Side-chain replacements in a nanobody against an archaeal acetolactate synthase small subunit

Target sequence: MSTSKRKSSDTRVPIALLVYDHPGVMMKVTGLFARRGFNIASISVGHSEREGFSRITIVAEGDEATIEQIIKQLNKLVDVVKVQHLHPDRSTMREFALVKVDVKDNQARQEIMTLVEIYRGKVIDVTTKTMTVEVSGSEQKVDSFIDLLSEFVHIKEIVRSGLVALLRGEESITLD

Starting nanobody sequence: EVQLVESGGGLVQAGGSLRLSCVASGITISNNIMAWYRQPPGNERDWVATIYGGKTLYADSVKGRFTVSRDNAKNTLYLQMNSLEPEDTATYYCWDIENEIWGQGTLVTVSS

The predicted pose of the binder on its target:
Amino acid sequence: MSTSKRKSSDTRVPIALLVYDHPGVMMKVTGLFARRGFNIASISVGHSEREGFSRITIVAEGDEATIEQIIKQLNKLVDVVKVQHLHPDRSTMREFALVKVDVKDNQARQEIMTLVEIYRGKVIDVTTKTMTVEVSGSEQKVDSFIDLLSEFVHIKEIVRSGLVALLRGEESITLD
Amino acid sequence: EVQLVESGGGLVQAGGSLRLSCVASGITISNNIMAWYRQPPGNERDWVATIYGGKTLYADSVKGRFTVSRDNAKNTLYLQMNSLEPEDTATYYCWDIENEIWGQGTLVTVSS
């Protein structure tokens, strides 16, 4: 059942890229988004399982037509070997975050420790005035952790990795 | 089918108590981070409480009045609400953060 017009609100869509690990590839990929006005909510990059190749995970924002164009344009780039839309029900996705908070007293410290335990995170650094904690998991888990942390203390600094993602099951985004 | 179903809402006078239940089917919630949220009429959804294992956290507005608990044998999450105030009027939702599943909600109305 379709609507009478396309949804005007943007959605967040994770896209996997397998690319040749050449110095200019990131410029080509991000340049495409910049030139076309496509929004990037997050991007992660790292070496893949095969030497000379990297895996990029981009979370793009846009309506359906925009996402289709993004994928089409990415497939045209010389160094891009594979492009795949990662659907949440068929993919596993994780994010890592480090969060630095101001700690005013021992009560705040205890509340942070309890939250860290609930979220199976870790305390990485402690000073007389601050704590740095880590959490990993789904984007929703990381978001929830940060939201709840802000209920108890002032968040001084957040660093998030962006999503990394794989297809579930036997399917892979690899060289054929 | 995977779902969370809340129940136990209703109309109660200020100072009264209610116990909400959230029954999970198609998934096991025993080792998941579970939460209660509420949405007051015409407002955004607010965090109420979170539980993992035996550890709990509460929003300041409900501390000392609300208790979250879990019965793993029944695959059920509970919210015991005591000393209810009109400001607690909301639709209450349970959330399984690990499986990213929300319940449909149960309405709690607290009259003055």

The target is the small subunit of an archaeal acetolactate synthase, and the binder is a 112-residue nanobody, numbered sequentially along its chain. All structures and binding outcomes here are computational predictions, and none comes from an assay.

The site is mostly helical. The target offers a nonpolar surface of L115, I118, Y119, L148 and F152, bordered by acidic E111 and E117 and basic R120 and K141, with R120 in a loop. The starting binder meets it with I33 in CDR1, Y52, K55 and L57 in CDR2, W95, I97, E98 and E100 in CDR3, and framework residues W47 and K63. Each step is compared with the incumbent, the best design so far.

The L57→H substitution is predicted to reduce affinity for the target. In CDR2, the binder's L57 rests against target T114, L115 and F152, whereas the histidine variant has no reliable bound arrangement. A polar ring plausibly suits this largely nonpolar patch less well than leucine. The starting design remains the incumbent.

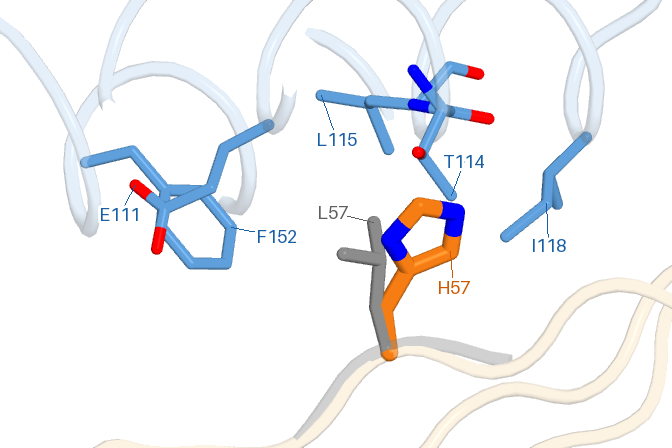
L57→H, overlaid on the earlier pose, with the old side chain gray, the new one orange and target E111, T114, L115, I118 and F152 blue. Throughout, dashed lines are the polar contacts of just the one model drawn; some don't hold up in repeat predictions, and the text doesn't count them.

As far as predicted binding goes, E100→N is beneficial. This CDR3 position touches target Q140 both before and after, so the contacts do not explain the gain. Shortening the side chain or removing its charge may help. N100 is carried forward.

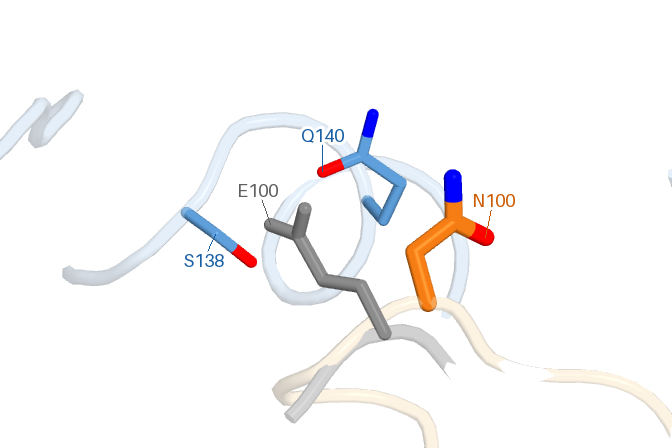
E100→N with target S138 and Q140.

The computed effect of I33→L on binding is negative. Both isomers at this CDR1 position lie against target I118, Y119 and K141, but with leucine the binder's Y52 loses its hydrogen bond to target R120. Moving the branch point may disturb the local fit even though hydrophobicity is preserved. I33 stays.

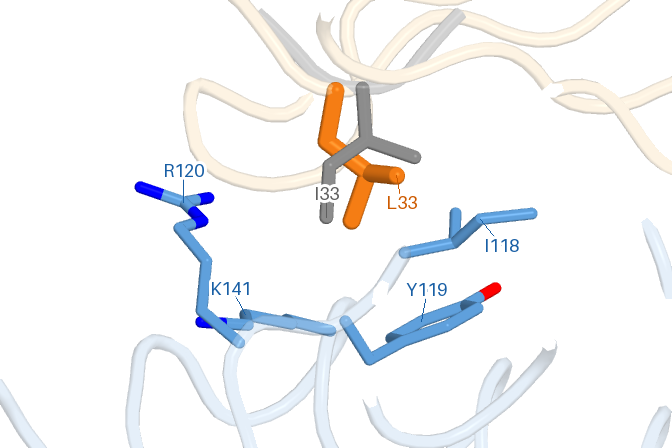
I33→L with target I118, Y119, R120 and K141.

L57→Y probably impairs binding severely, according to the model. Leucine's contacts with target T114, L115 and F152 give way to a complex that cannot be placed with confidence. Tyrosine, like histidine, brings a rigid ring with a polar group, which suggests a poor match in shape or polarity. The incumbent stands.

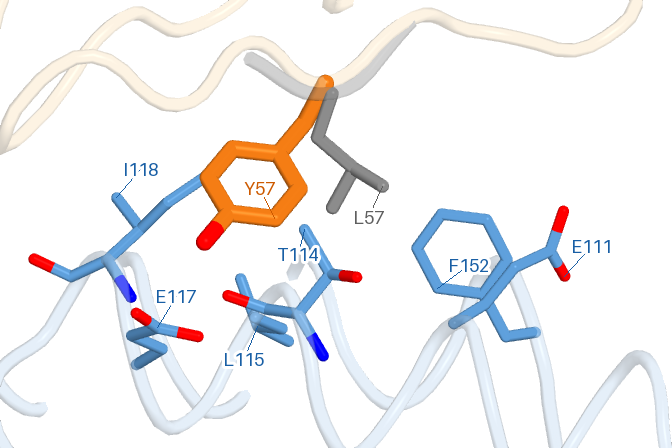
L57→Y, overlaid on the earlier pose, with target E111, T114, L115, E117, I118 and F152.

The I97→E substitution lowers predicted affinity. In the incumbent, this CDR3 isoleucine contacts target K141 and S144. Glutamate still touches K141 and hydrogen-bonds to its backbone, but forms no salt bridge with it. The S144 contact disappears, as does that between binder I33 and K141. The new bond seems not to repay the lost packing and the cost of drawing a carboxylate out of water, and I97 is retained.

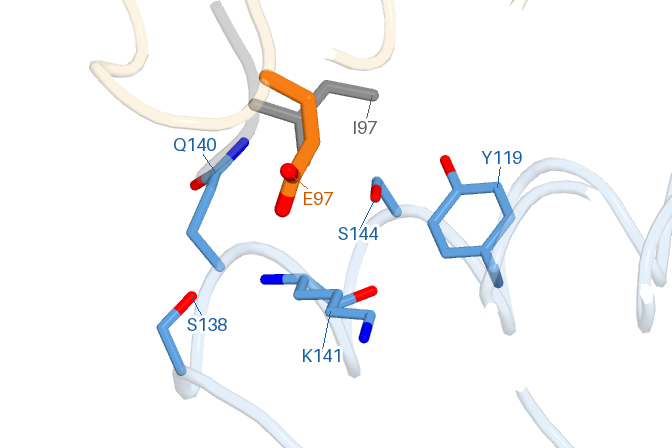
I97→E with target Y119, S138, Q140, K141 and S144.

For modelled binding, Y52→S is detrimental. The CDR2 tyrosine lies across target I118 and R120 and hydrogen-bonds to R120. Serine keeps the I118 contact and bonds to that residue's backbone, but no longer reaches R120. Elsewhere, the backbone of binder N31 bonds to R120, binder T50 and Y37 meet target I118 and T3 respectively, and binder L57 leaves target T114. These adjustments apparently cannot make up for the missing long side chain, so Y52 stays.

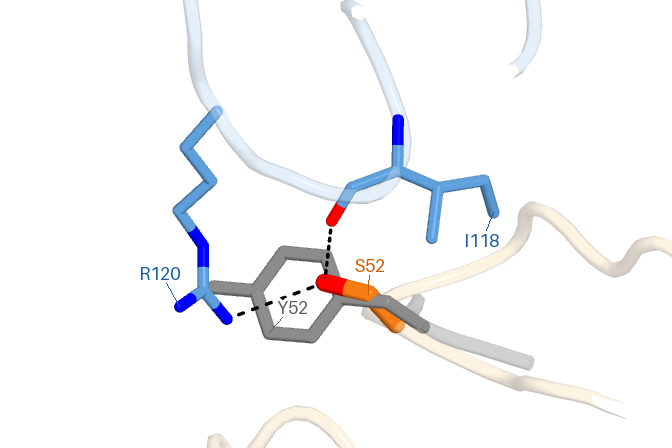
Y52→S with target I118 and R120.

The effect of T56→S on predicted binding is roughly neutral. Either residue at this CDR2 position only grazes target T114 and I118, so threonine's extra methyl group appears to contribute little. The incumbent keeps T56.

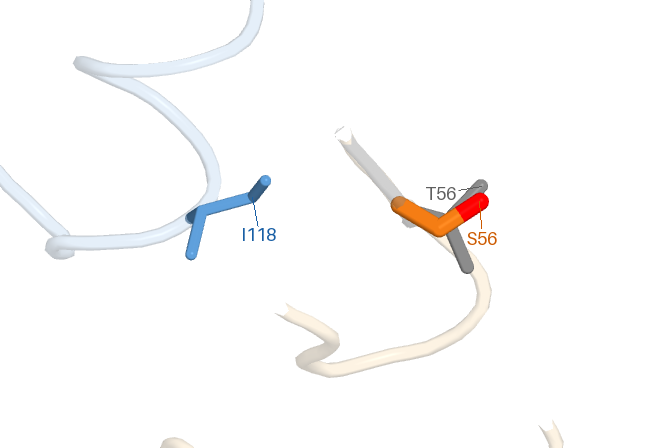
T56→S with target I118.

Y52→D is expected to impair binding greatly. Aspartate retains contact with target I118 and exchanges tyrosine's packing and hydrogen bond at R120 for a salt bridge. Binder N31 gains a backbone hydrogen bond to R120, binder E98 bonds to the backbone of target S138, and binder D60 no longer sits close to the like-charged target E111. Binder L57, however, again loses T114. Lost bulk, perhaps compounded by a negative charge near target E117, seems to outweigh the polar gains. The replacement is dropped.

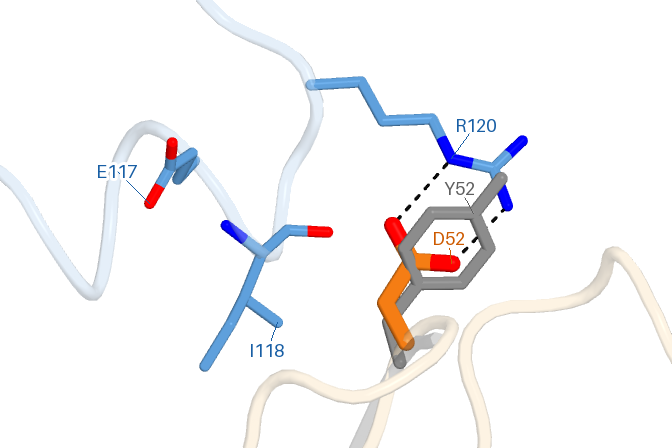
Y52→D with target E117, I118 and R120.

The L57→H substitution, now made alongside N100, sharply reduces predicted affinity. As before, leucine's fit against target T114, L115 and F152 is replaced by an uncertain binding mode. Histidine thus fares poorly on both backgrounds, and the incumbent is unchanged.

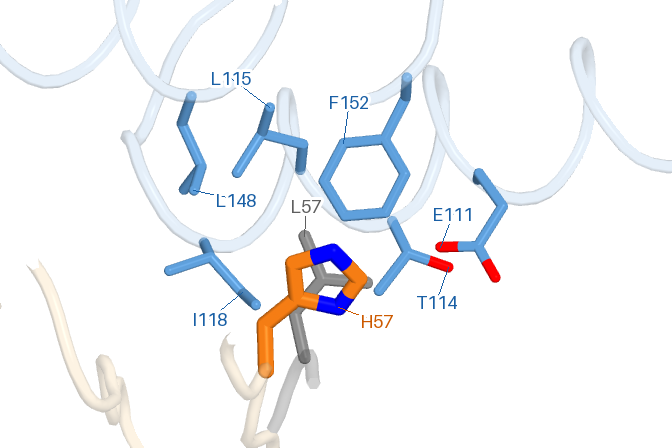
L57→H, overlaid on the earlier pose, with target E111, T114, L115, I118, L148 and F152.

As far as computed binding goes, N31→D is favorable. The CDR1 asparagine has no persistent contact with the target, and aspartate just brushes target R120. Longer-range attraction to the arginine could account for the gain, although so faint a contact establishes little. D31 joins N100 in the incumbent.

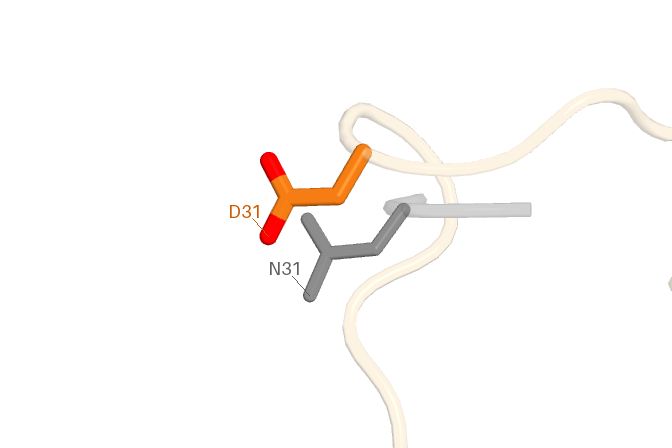
N31→D, with no target residue close enough to be drawn.

The predicted effect of E98→D on binding is positive. Both acids at this CDR3 position form a salt bridge with target R120. With the shorter one, binder I33 gains contact with R120 and binder I97 with target Y119, while binder Y52 loses its hydrogen bond to R120. Aspartate may let the neighboring nonpolar residues settle closer, and that hydrogen bond is evidently dispensable here. D98 is carried forward.

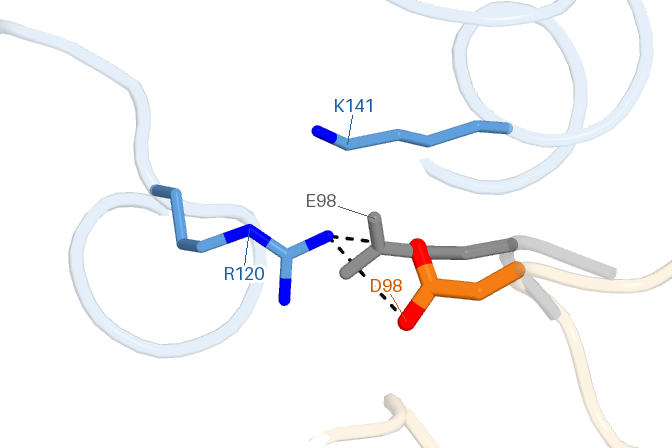
E98→D with target R120 and K141.

L57→K probably weakens binding, the model indicates. Lysine keeps leucine's contacts, now with target T114, L115, I118 and F152, and adds a salt bridge to target E111. But binder K63 loses its own bridge to E111, so the glutamate merely changes partners. Binder I33 and I97 also gain contact with target K141 and S144 respectively. Lysine's flexible chain may follow this patch better than a ring does, yet all the replacements tried suggest a preference for compact, nonpolar leucine. L57 stays.

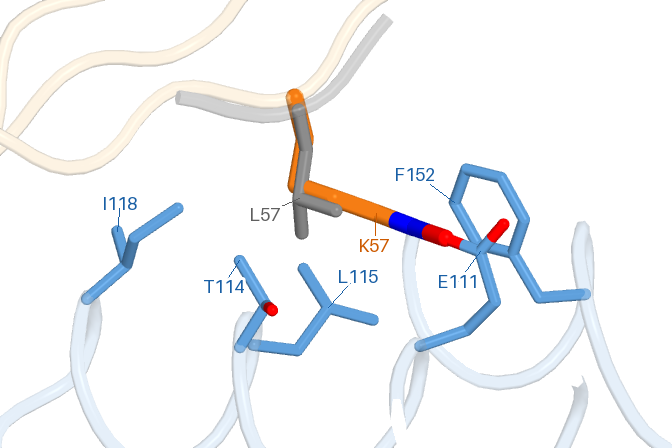
L57→K with target E111, T114, L115, I118 and F152.

The D98→G substitution causes a large drop in predicted affinity. Glycine removes the carboxylate that pairs with target R120, and no dependable pose emerges. The salt bridge, which either acid can make, is likely an anchor, though glycine could also loosen CDR3. D98 is kept.

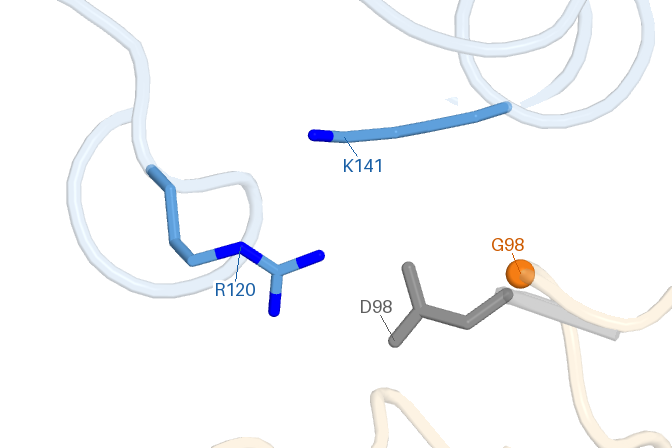
D98→G, overlaid on the earlier pose, with target R120 and K141.

For predicted binding, I33→S is strongly detrimental. Isoleucine's packing against target I118, Y119 and R120 is traded for a hydrogen bond to the I118 backbone. Binder D31 gains a backbone bond to R120, binder T50 touches I118, and binder D98 forms a salt bridge with target K141. Meanwhile, binder L57 loses T114 and I118, and binder K63 loses its bridge to E111. Together with the leucine result, this suggests that position 33 needs both nonpolar bulk and the right shape. I33 remains.

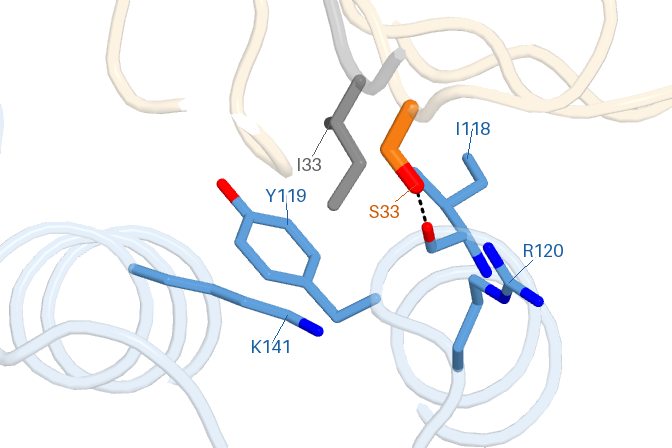
I33→S with target I118, Y119, R120 and K141.

The modelled effect of Y52→R on binding is positive. Arginine preserves tyrosine's contacts with target I118 and R120 and adds hydrogen bonds to the backbones of target E117 and I118. Binder D31 gains a backbone hydrogen bond to R120, and binder I33 shifts from R120 to target K141. Unlike serine or aspartate, arginine combines reach with hydrogen-bond donors, which may explain the gain. It does place a positive charge close to R120, a repulsion that the binder's D31 and D98 might soften. R52 is carried forward.

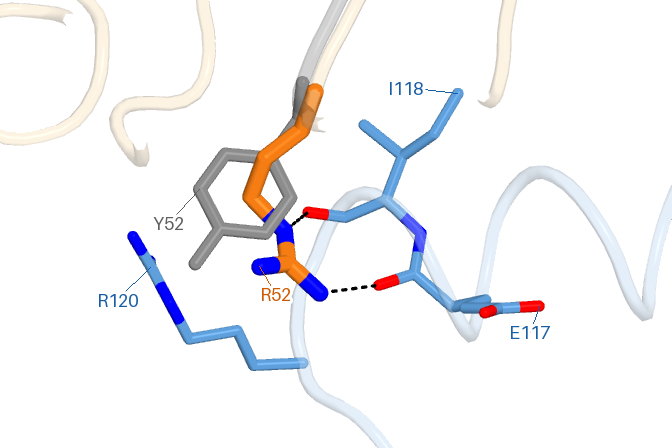
Y52→R with target E117, I118 and R120.

The best design overall carries N31→D/Y52→R/E98→D/E100→N. It is predicted to bind far better than the starting nanobody, and its interface is modelled with confidence.

Final nanobody sequence: EVQLVESGGGLVQAGGSLRLSCVASGITISDNIMAWYRQPPGNERDWVATIRGGKTLYADSVKGRFTVSRDNAKNTLYLQMNSLEPEDTATYYCWDIDNNIWGQGTLVTVSS

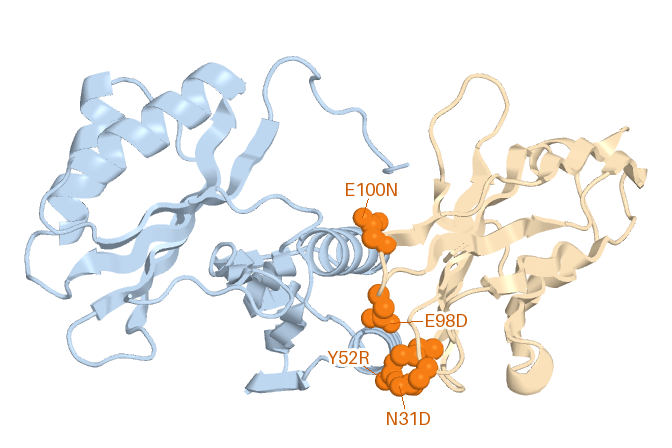
The final complex, with the target pale blue, the binder pale orange and the side chains that differ from the start as orange spheres.

On this target, the predictions favor well-fitted aliphatic side chains at the heart of the interface: binder I33 against target I118, Y119 and K141, L57 against T114, L115, I118 and F152, and I97 against Y119 and K141. Around target R120, they favor an acid at binder position 98, preferably aspartate, another aspartate at 31, and a long side chain at 52, best an arginine that bonds to the target backbone. Asparagine is preferred over glutamate at binder position 100, and 56 accepts threonine or serine. Binder W47 on target L148 and F152, W95 on S144, K55 paired with E117 and K63 paired with E111 complete the interface, but were never varied.

The predictions argue against polar rings or lysine at binder position 57, leucine or serine at 33, short side chains at 52, glutamate at 97 and glycine at 98. In these models, a new hydrogen bond or salt bridge does not pay when it comes at the expense of a well-fitted nonpolar contact.